Designing a nanobody against a Pseudomonas DUF3010 protein

A phenylalanine sits in a loop, between a lysine and a histidine, on a DUF3010 domain-containing protein from Pseudomonas. The site around it takes in a short strand, another loop and a helix bearing several acidic residues. Here we follow a nanobody against that site, making each mutant from the best design so far. All the structures and binding effects are computed, and none is measured.

Target: MVVTGIYLKANEARIVTLTGTKDSHSPVAIKFHKLGLSKNPTQDDVEVFTQTLKAYCADNRVDKIVINRRATTGHGAGGAGTFILEGIILAISPAPIDFVHSLTINATNRREQKRKSNRPATADLAMAYDIAYEGLE

Starting nanobody: EVQLVESGGGVVQPGGSLRLSCVASRIISSLEQMAWYRQTPGNQRDWLATIIKDSPPIYADSVKGRFTVSRDNAKNTVYLQMNSLRPEDTALYYCRDGKNNYWGQGTLVTVSS

This is the structural model for those sequences.
Amino acid sequence: MVVTGIYLKANEARIVTLTGTKDSHSPVAIKFHKLGLSKNPTQDDVEVFTQTLKAYCADNRVDKIVINRRATTGHGAGGAGTFILEGIILAISPAPIDFVHSLTINATNRREQKRKSNRPATADLAMAYDIAYEGLE
Amino acid sequence: EVQLVESGGGVVQPGGSLRLSCVASRIISSLEQMAWYRQTPGNQRDWLATIIKDSPPIYADSVKGRFTVSRDNAKNTVYLQMNSLRPEDTALYYCRDGKNNYWGQGTLVTVSS
């Protein structure tokens, strides 16, 4: 099973793709790790984003996408750029989408740290990895 | 003022090759996320490839295996190497800075026998 984890932050999608299961998995396409929009995106900007993401998913034979959930209102809510990206991805995704909250990820990490030997050292990529891991069987 | 400048277009026979350049001012672009497009008269622009700093390029199916994107950060330049050219590749070719929303003027490629 091939799962892409997307960590939405600012105006960018941080991307990690894993193949396998929670027990036995490895990263794929490890050098391609982000895709973004301008702050005030045009129709052309959205077209580049959507065409690039679709091509990425086809190239890697992605079966599922998992995205971090963010609050929409209140102190600490996700930035406007992340919801623009989320809406675009929902509209054009070639694969089914699941969402995951940070509380779920934190609980999984306490139980299953030993299974995460391929976890990137960079914080943003580690988050995208943790998101993808939640979508593995 | 001109902010992105494409060059390297011209006339070539089928099966030939061309290398396009896109030079950007460092003031307006660090080449963070760049794309190549082409357009024929009366048609929408076709996305060809996206190149992101420190990542491998992603290509449209129509050009995979024939076109290659590269960059030279010292010259603030992105390249499109086009091989095995076909008459249907005849178009005006553009580069775009997707982070700052800039277009170049375009460079014409004509593939004819």
């Amino acid at each position: 099973m091939v799962v892409t984890g997307i960590y939405l932050k600012a105006n960018e999608a941080r991307i990690v793709t894993l193949t396998g299961t929670k027990d036995s998995h490895s990263p794929v396409a490890i050098k391609f790790h982000k895709l973004g929009l301008s702050k005030n995106p045009t129709q052309d900007d959205v077209e580049v984003f959507t065409q690039t993401l679709k091509a990425y998913c086809a190239d890697n034979r992605v079966d599922k996408i998992v995205i971090n959930r963010r609050a929409t209102t209140g102190h600490g809510a996700g930035g406007a750029g992340t919801f623009i990206l989320e809406g675009i991805i929902l509209a054009i995704s070639p694969a089914p989408i699941d969402f995951v909250h940070s509380l779920t990820i934190n609980a999984t990490n306490r139980r299953e740290q030993k299974r995460k030997s391929n976890r990137p050292a960079t914080a943003d990529l580690a988050m995208a990895y943790d998101i993808a891991y939640e979508g593995l069987e | 003022e001109v902010q992105l400048v494409e060059s390297g277009g011209g006339v070539v026979q089928p099966g030939g090759s061309l290398r396009l350049s896109c030079v950007a001012s460092r003031i307006i672009s660090s080449l963070e996320q760049m794309a190549w497009y082409r357009q024929t008269p009366g048609n929408q622009r076709d996305w060809l490839a996206t190149i992101i700093k420190d990542s491998p390029p992603i290509y449209a199916d129509s050009v995979k295996g024939r076109f290659t994107v590269s960059r030279d950060n010292a010259k603030n330049t992105v390249y499109l190497q086009m091989n095995s050219l076909r008459p249907e590749d005849t178009a005006l070719y553009y580069c775009r800075d997707g982070k700052n929303n800039y277009w170049g003027q375009g460079t014409l490629v004509t593939v004819s026998s």

Residues are numbered sequentially along each chain, with no antibody numbering scheme.

1. S55D seemingly leaves predicted affinity about the same. In the binder's CDR2 loop, Ser55 touches target Phe32 and hydrogen-bonds to the Lys31 backbone. Aspartate bonds to target His33 instead, perhaps an even trade, and the swap is set aside.

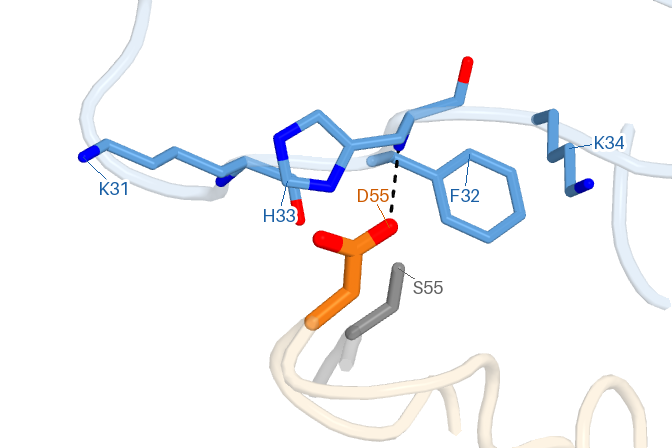
S55D beside target Lys31, Phe32 and His33, with the old side chain gray, the new one orange and target residues blue. Here and below, any dashes link polar atoms that lie close in one sampled model; the text counts only contacts that most of the models share.

2. The prediction for P56Y+Y59R is that binding is up. Binder Pro56 rests against target Lys31 and Phe32, whereas tyrosine meets Ile30 and Lys31 and bonds backbone to backbone with the latter. Proline has no amide hydrogen to donate, so replacing it may help, though neither swap is tested alone. Binder position 59 only grazes target Ala55 either way. Both swaps are kept.

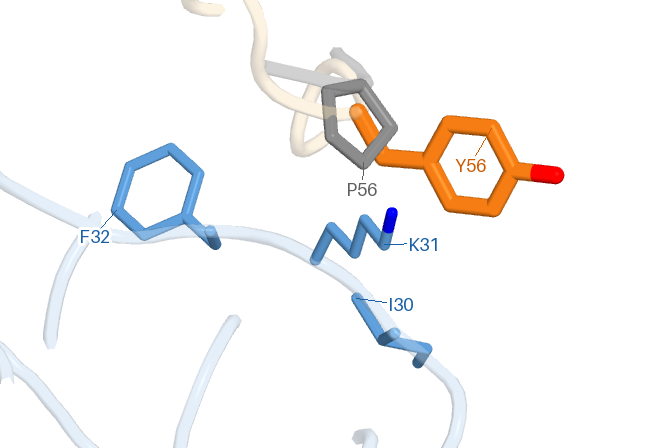
P56Y near target Ile30, Lys31 and Phe32.

3. For T50E+K99R, the computed effect is highly unfavorable. Binder Thr50 normally hydrogen-bonds to target Thr52, and Lys99 in CDR3 forms a salt bridge with target Glu12. The mutant cannot be placed reliably, so its contacts are unknown. Burying a charge against the helix is one possible cause.

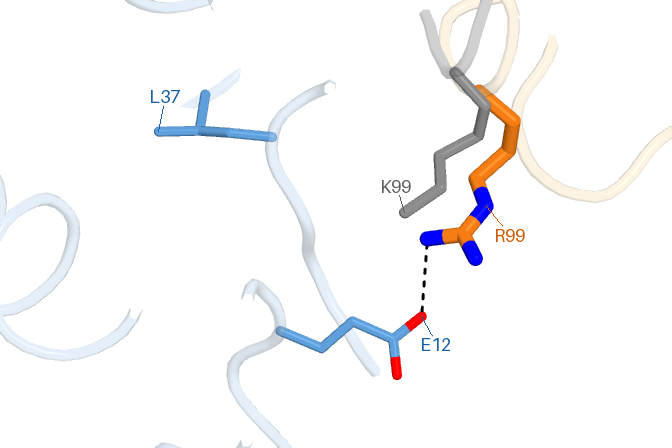
K99R near target Glu12 and Leu37.

4. Next is Q33E, with a large predicted loss of affinity. Gln33 in CDR1 hydrogen-bonds to the backbone of target Gly36, and no dependable complex emerges with glutamate. The acid cannot donate a hydrogen bond as the amide can, and nearby target Asp45 may repel it.

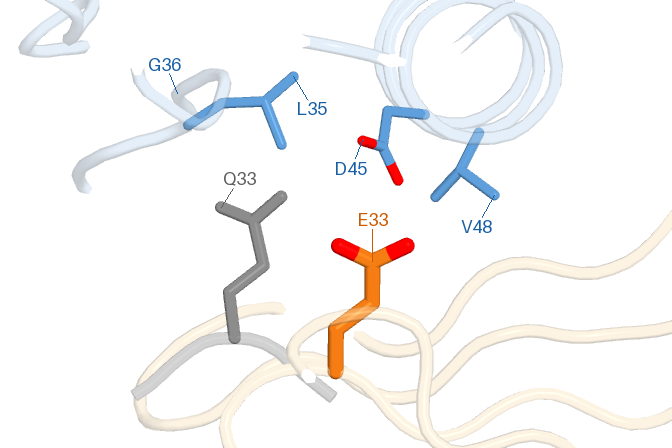
Q33E among target Leu35, Gly36, Asp45 and Val48.

5. When Y56D is modeled, the complex is stabilized. Aspartate preserves tyrosine's contacts with target Ile30 and Lys31 and adds further hydrogen bonding to the Lys31 backbone. The ring appears dispensable, and a negative charge may suit the neighboring lysine. This becomes the best design so far.

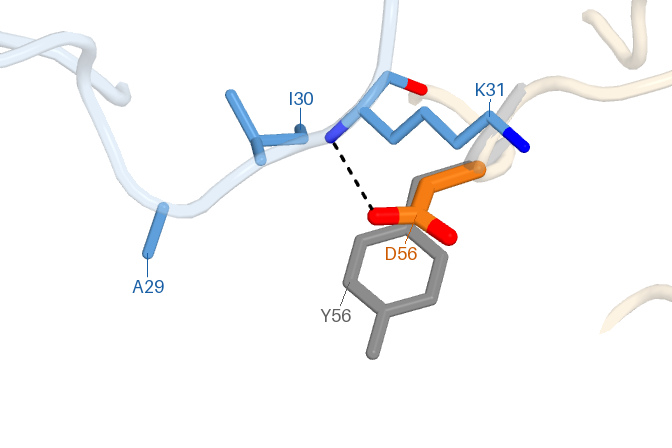
Y56D alongside target Ala29, Ile30 and Lys31.

6. With S55Y+I58F, engagement is expected to fade sharply. Binder Tyr55 spreads over target Lys31, Phe32 and His33, where serine meets only Phe32. Binder Ile58 spans target Phe32 and the helix, but phenylalanine holds only the helix. Framework Trp47 also loses target Thr52 and Ala55, suggesting that the added bulk unseats the binder.

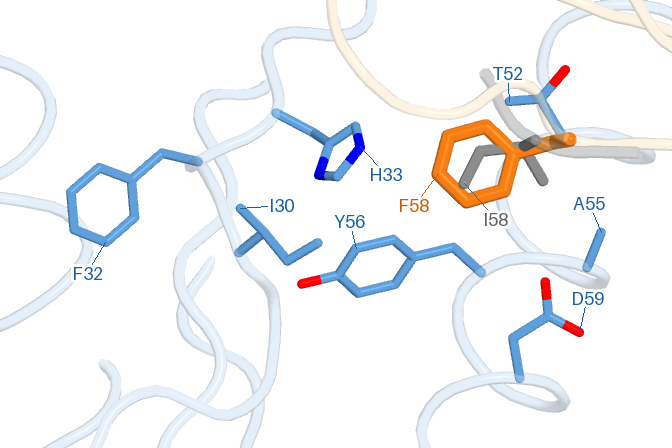
I58F with target Phe32, Thr52, Ala55 and Tyr56.

7. I58W+R96K appears to match the best design so far in predicted affinity. Tryptophan retains isoleucine's partners and also reaches target Asp59. In CDR3, Lys96 preserves the salt bridge to target Asp45 but gives up arginine's hydrogen bond to target Thr42. Gains and losses may cancel, and neither swap is kept.

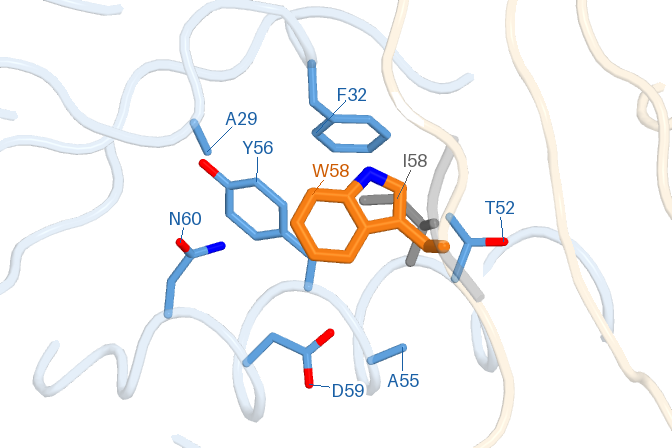
I58W with target Phe32, Thr52, Ala55, Tyr56 and Asp59.

8. The call for S55D+N101Q is that predicted binding is up. Asn101 in CDR3 hardly reaches the target, while the longer glutamine hydrogen-bonds to target Ser38, Asp45 and the Asn40 backbone. Binder Asp55 adds bonds to the backbone of target His33 and Lys34, and framework Tyr37 picks up target Glu47. The earlier tie for S55D hints that glutamine matters, but the surrounding loop has since changed, so credit is uncertain. Both swaps carry forward.

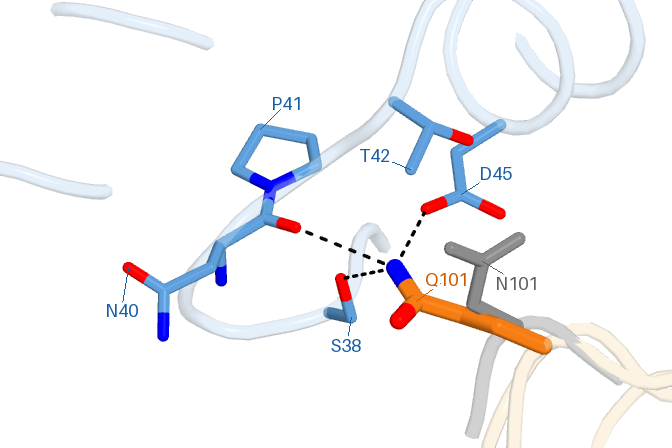
N101Q facing target Ser38, Asn40, Thr42 and Asp45.

9. D54I+I58V has a strongly unfavorable effect on modeled binding. Binder Ile54 loses the backbone hydrogen bond that Asp54 makes with target Lys31. The shorter Val58 still touches target Thr52 and Ala55 but misses Phe32 and Tyr56. Either swap could loosen CDR2.

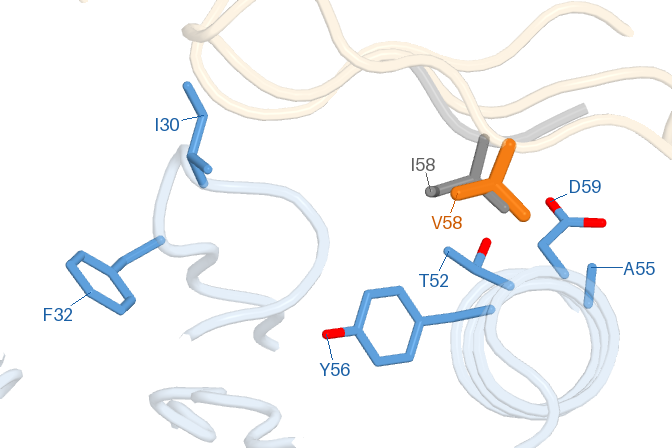
I58V with target Phe32, Thr52, Ala55 and Tyr56.

10. For D54K+R59Q, the predicted outcome is a loss of affinity. Direct contacts do not explain it: binder position 54 keeps its backbone bond to target Lys31, and position 59 still just brushes target Ala55. Putting a positive charge near that lysine may be the cost.

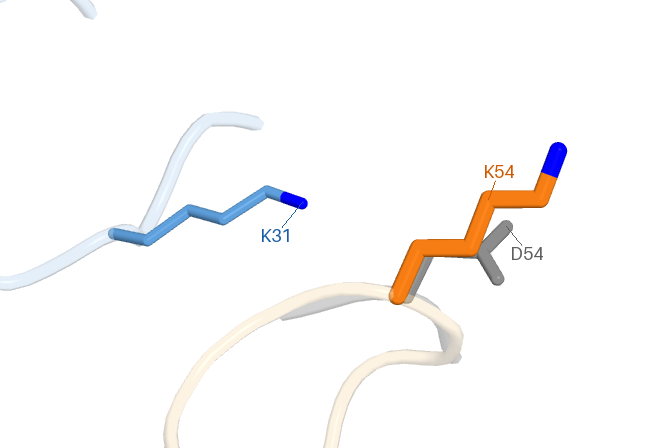
D54K next to target Lys31.

11. Modeling I58Y+G98Q greatly destabilizes the complex. Binder Tyr58 retains target Phe32 and gains Ile30 and Asp59, but leaves Thr52. In CDR3, Gln98 presses on target Val48, where glycine scarcely meets the target at all. Framework contacts along the helix rearrange, so the larger side chains may be forcing a poorer fit.

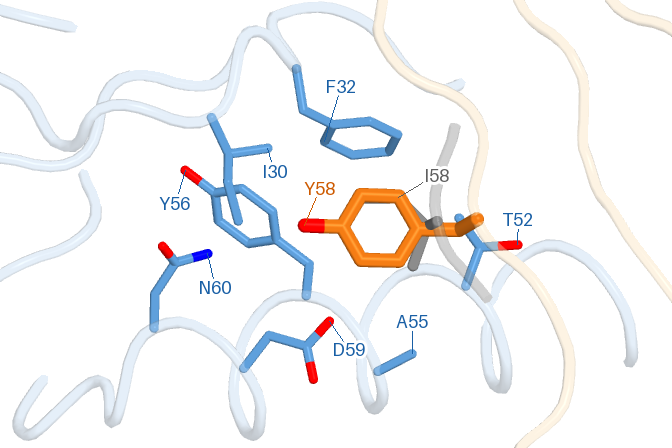
I58Y with target Ile30, Phe32, Thr52, Tyr56 and Asp59.

12. With T50V, engagement is predicted to fade. Valine is close to threonine in shape and lies against target Val48 and Thr52, but it cannot hydrogen-bond to the latter. Binder Gln33 also loses its bond to target Gly36. Threonine's hydroxyl probably contributes something that packing does not replace.

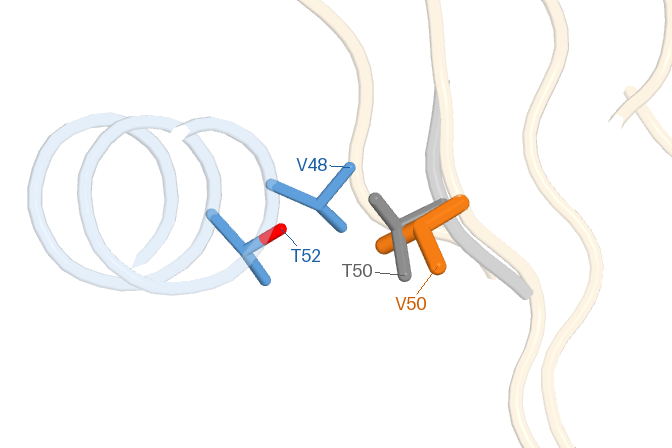
T50V opposite target Val48 and Thr52.

13. D56S seems to lower computed affinity relative to the best design so far. Serine maintains the hydrogen bonds to the target's Lys31 backbone, but loses aspartate's close packing with Ile30 and Lys31. That packing, the negative charge or both may account for the difference.

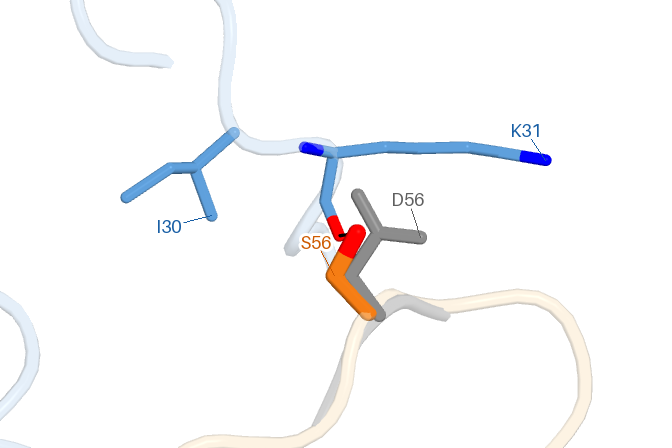
D56S beside target Ile30 and Lys31.

14. The prediction for D56P is that binding is far down. Restoring the original proline removes aspartate's hold on target Ile30 and Lys31 and leaves no lasting contact. Binder Asp55 also lets go of the target's Lys34 backbone. This supports the idea that position 56 needs a free backbone NH.

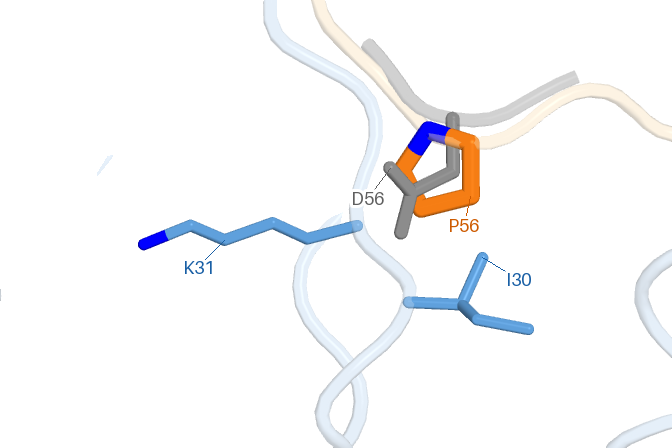
D56P beside target Ile30 and Lys31.

15. T50N+K99S is computed to be very unfavorable for binding. Binder Asn50 still hydrogen-bonds to target Thr52, and Ser99 gives up only lysine's faint contact with target Ser38. Those changes explain little, though binder Ala35 and Tyr37 lose contacts with the helix. Shape may matter alongside hydrogen bonding at position 50, but the two swaps are not separated.

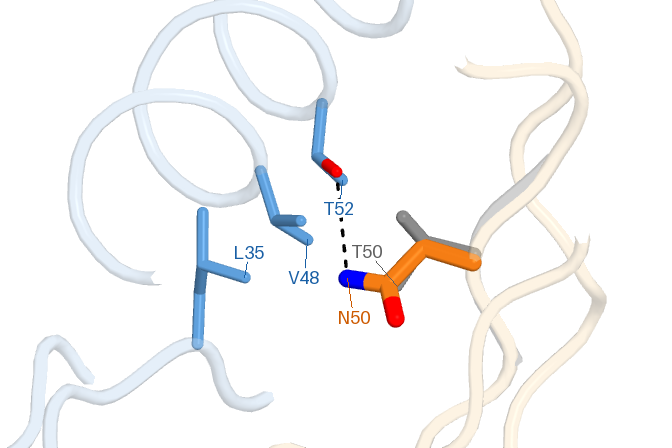
T50N near target Leu35, Val48 and Thr52.

16. For Q33E+D56P, the predicted outcome is a large loss of affinity. The swaps replace the binder residues that bond to the target backbone at Gly36 and Lys31, and no trustworthy arrangement of the complex results. Each is also damaging alone.

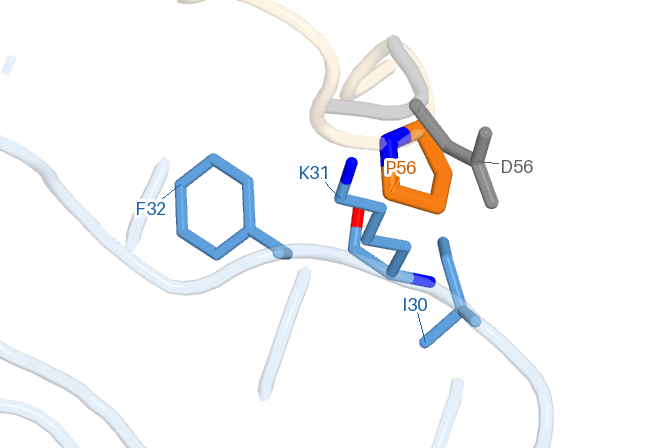
D56P, laid onto the earlier design's pose, with target Ile30, Lys31 and Phe32.

The best design overall is mutant 8, which carries S55D+P56D+Y59R+N101Q relative to the start. It is predicted to bind far better than the starting nanobody, and its interface is modeled with confidence.

Final nanobody: EVQLVESGGGVVQPGGSLRLSCVASRIISSLEQMAWYRQTPGNQRDWLATIIKDDDPIRADSVKGRFTVSRDNAKNTVYLQMNSLRPEDTALYYCRDGKNQYWGQGTLVTVSS

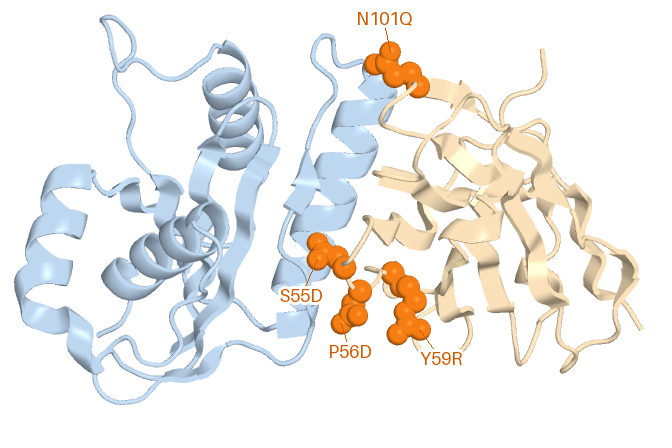
The final complex, with the target pale blue, the binder pale orange and side chains that differ from the start as orange spheres.

The predictions favor a binder that hydrogen-bonds to the target's backbone between Lys31 and Gly36, using aspartates at binder positions 54 to 56 and a neutral glutamine at 33. Against the helix, they favor the compact, polar Thr50 and the hydrophobic Ile58, which also reaches target Phe32. Framework Tyr37, Trp47 and Trp103 extend that surface. Binder Lys64 and Arg96 pair with the helix's acids, while Gln101 has the reach to bond with the loop around target Ser38.

The swaps to avoid are proline at binder position 56, glutamate at 33 and, less severely, serine at 56 or valine at 50. Phenylalanine, tyrosine and valine at 58 are suspect too, and tryptophan seems tolerated there, although each is tried only alongside another swap.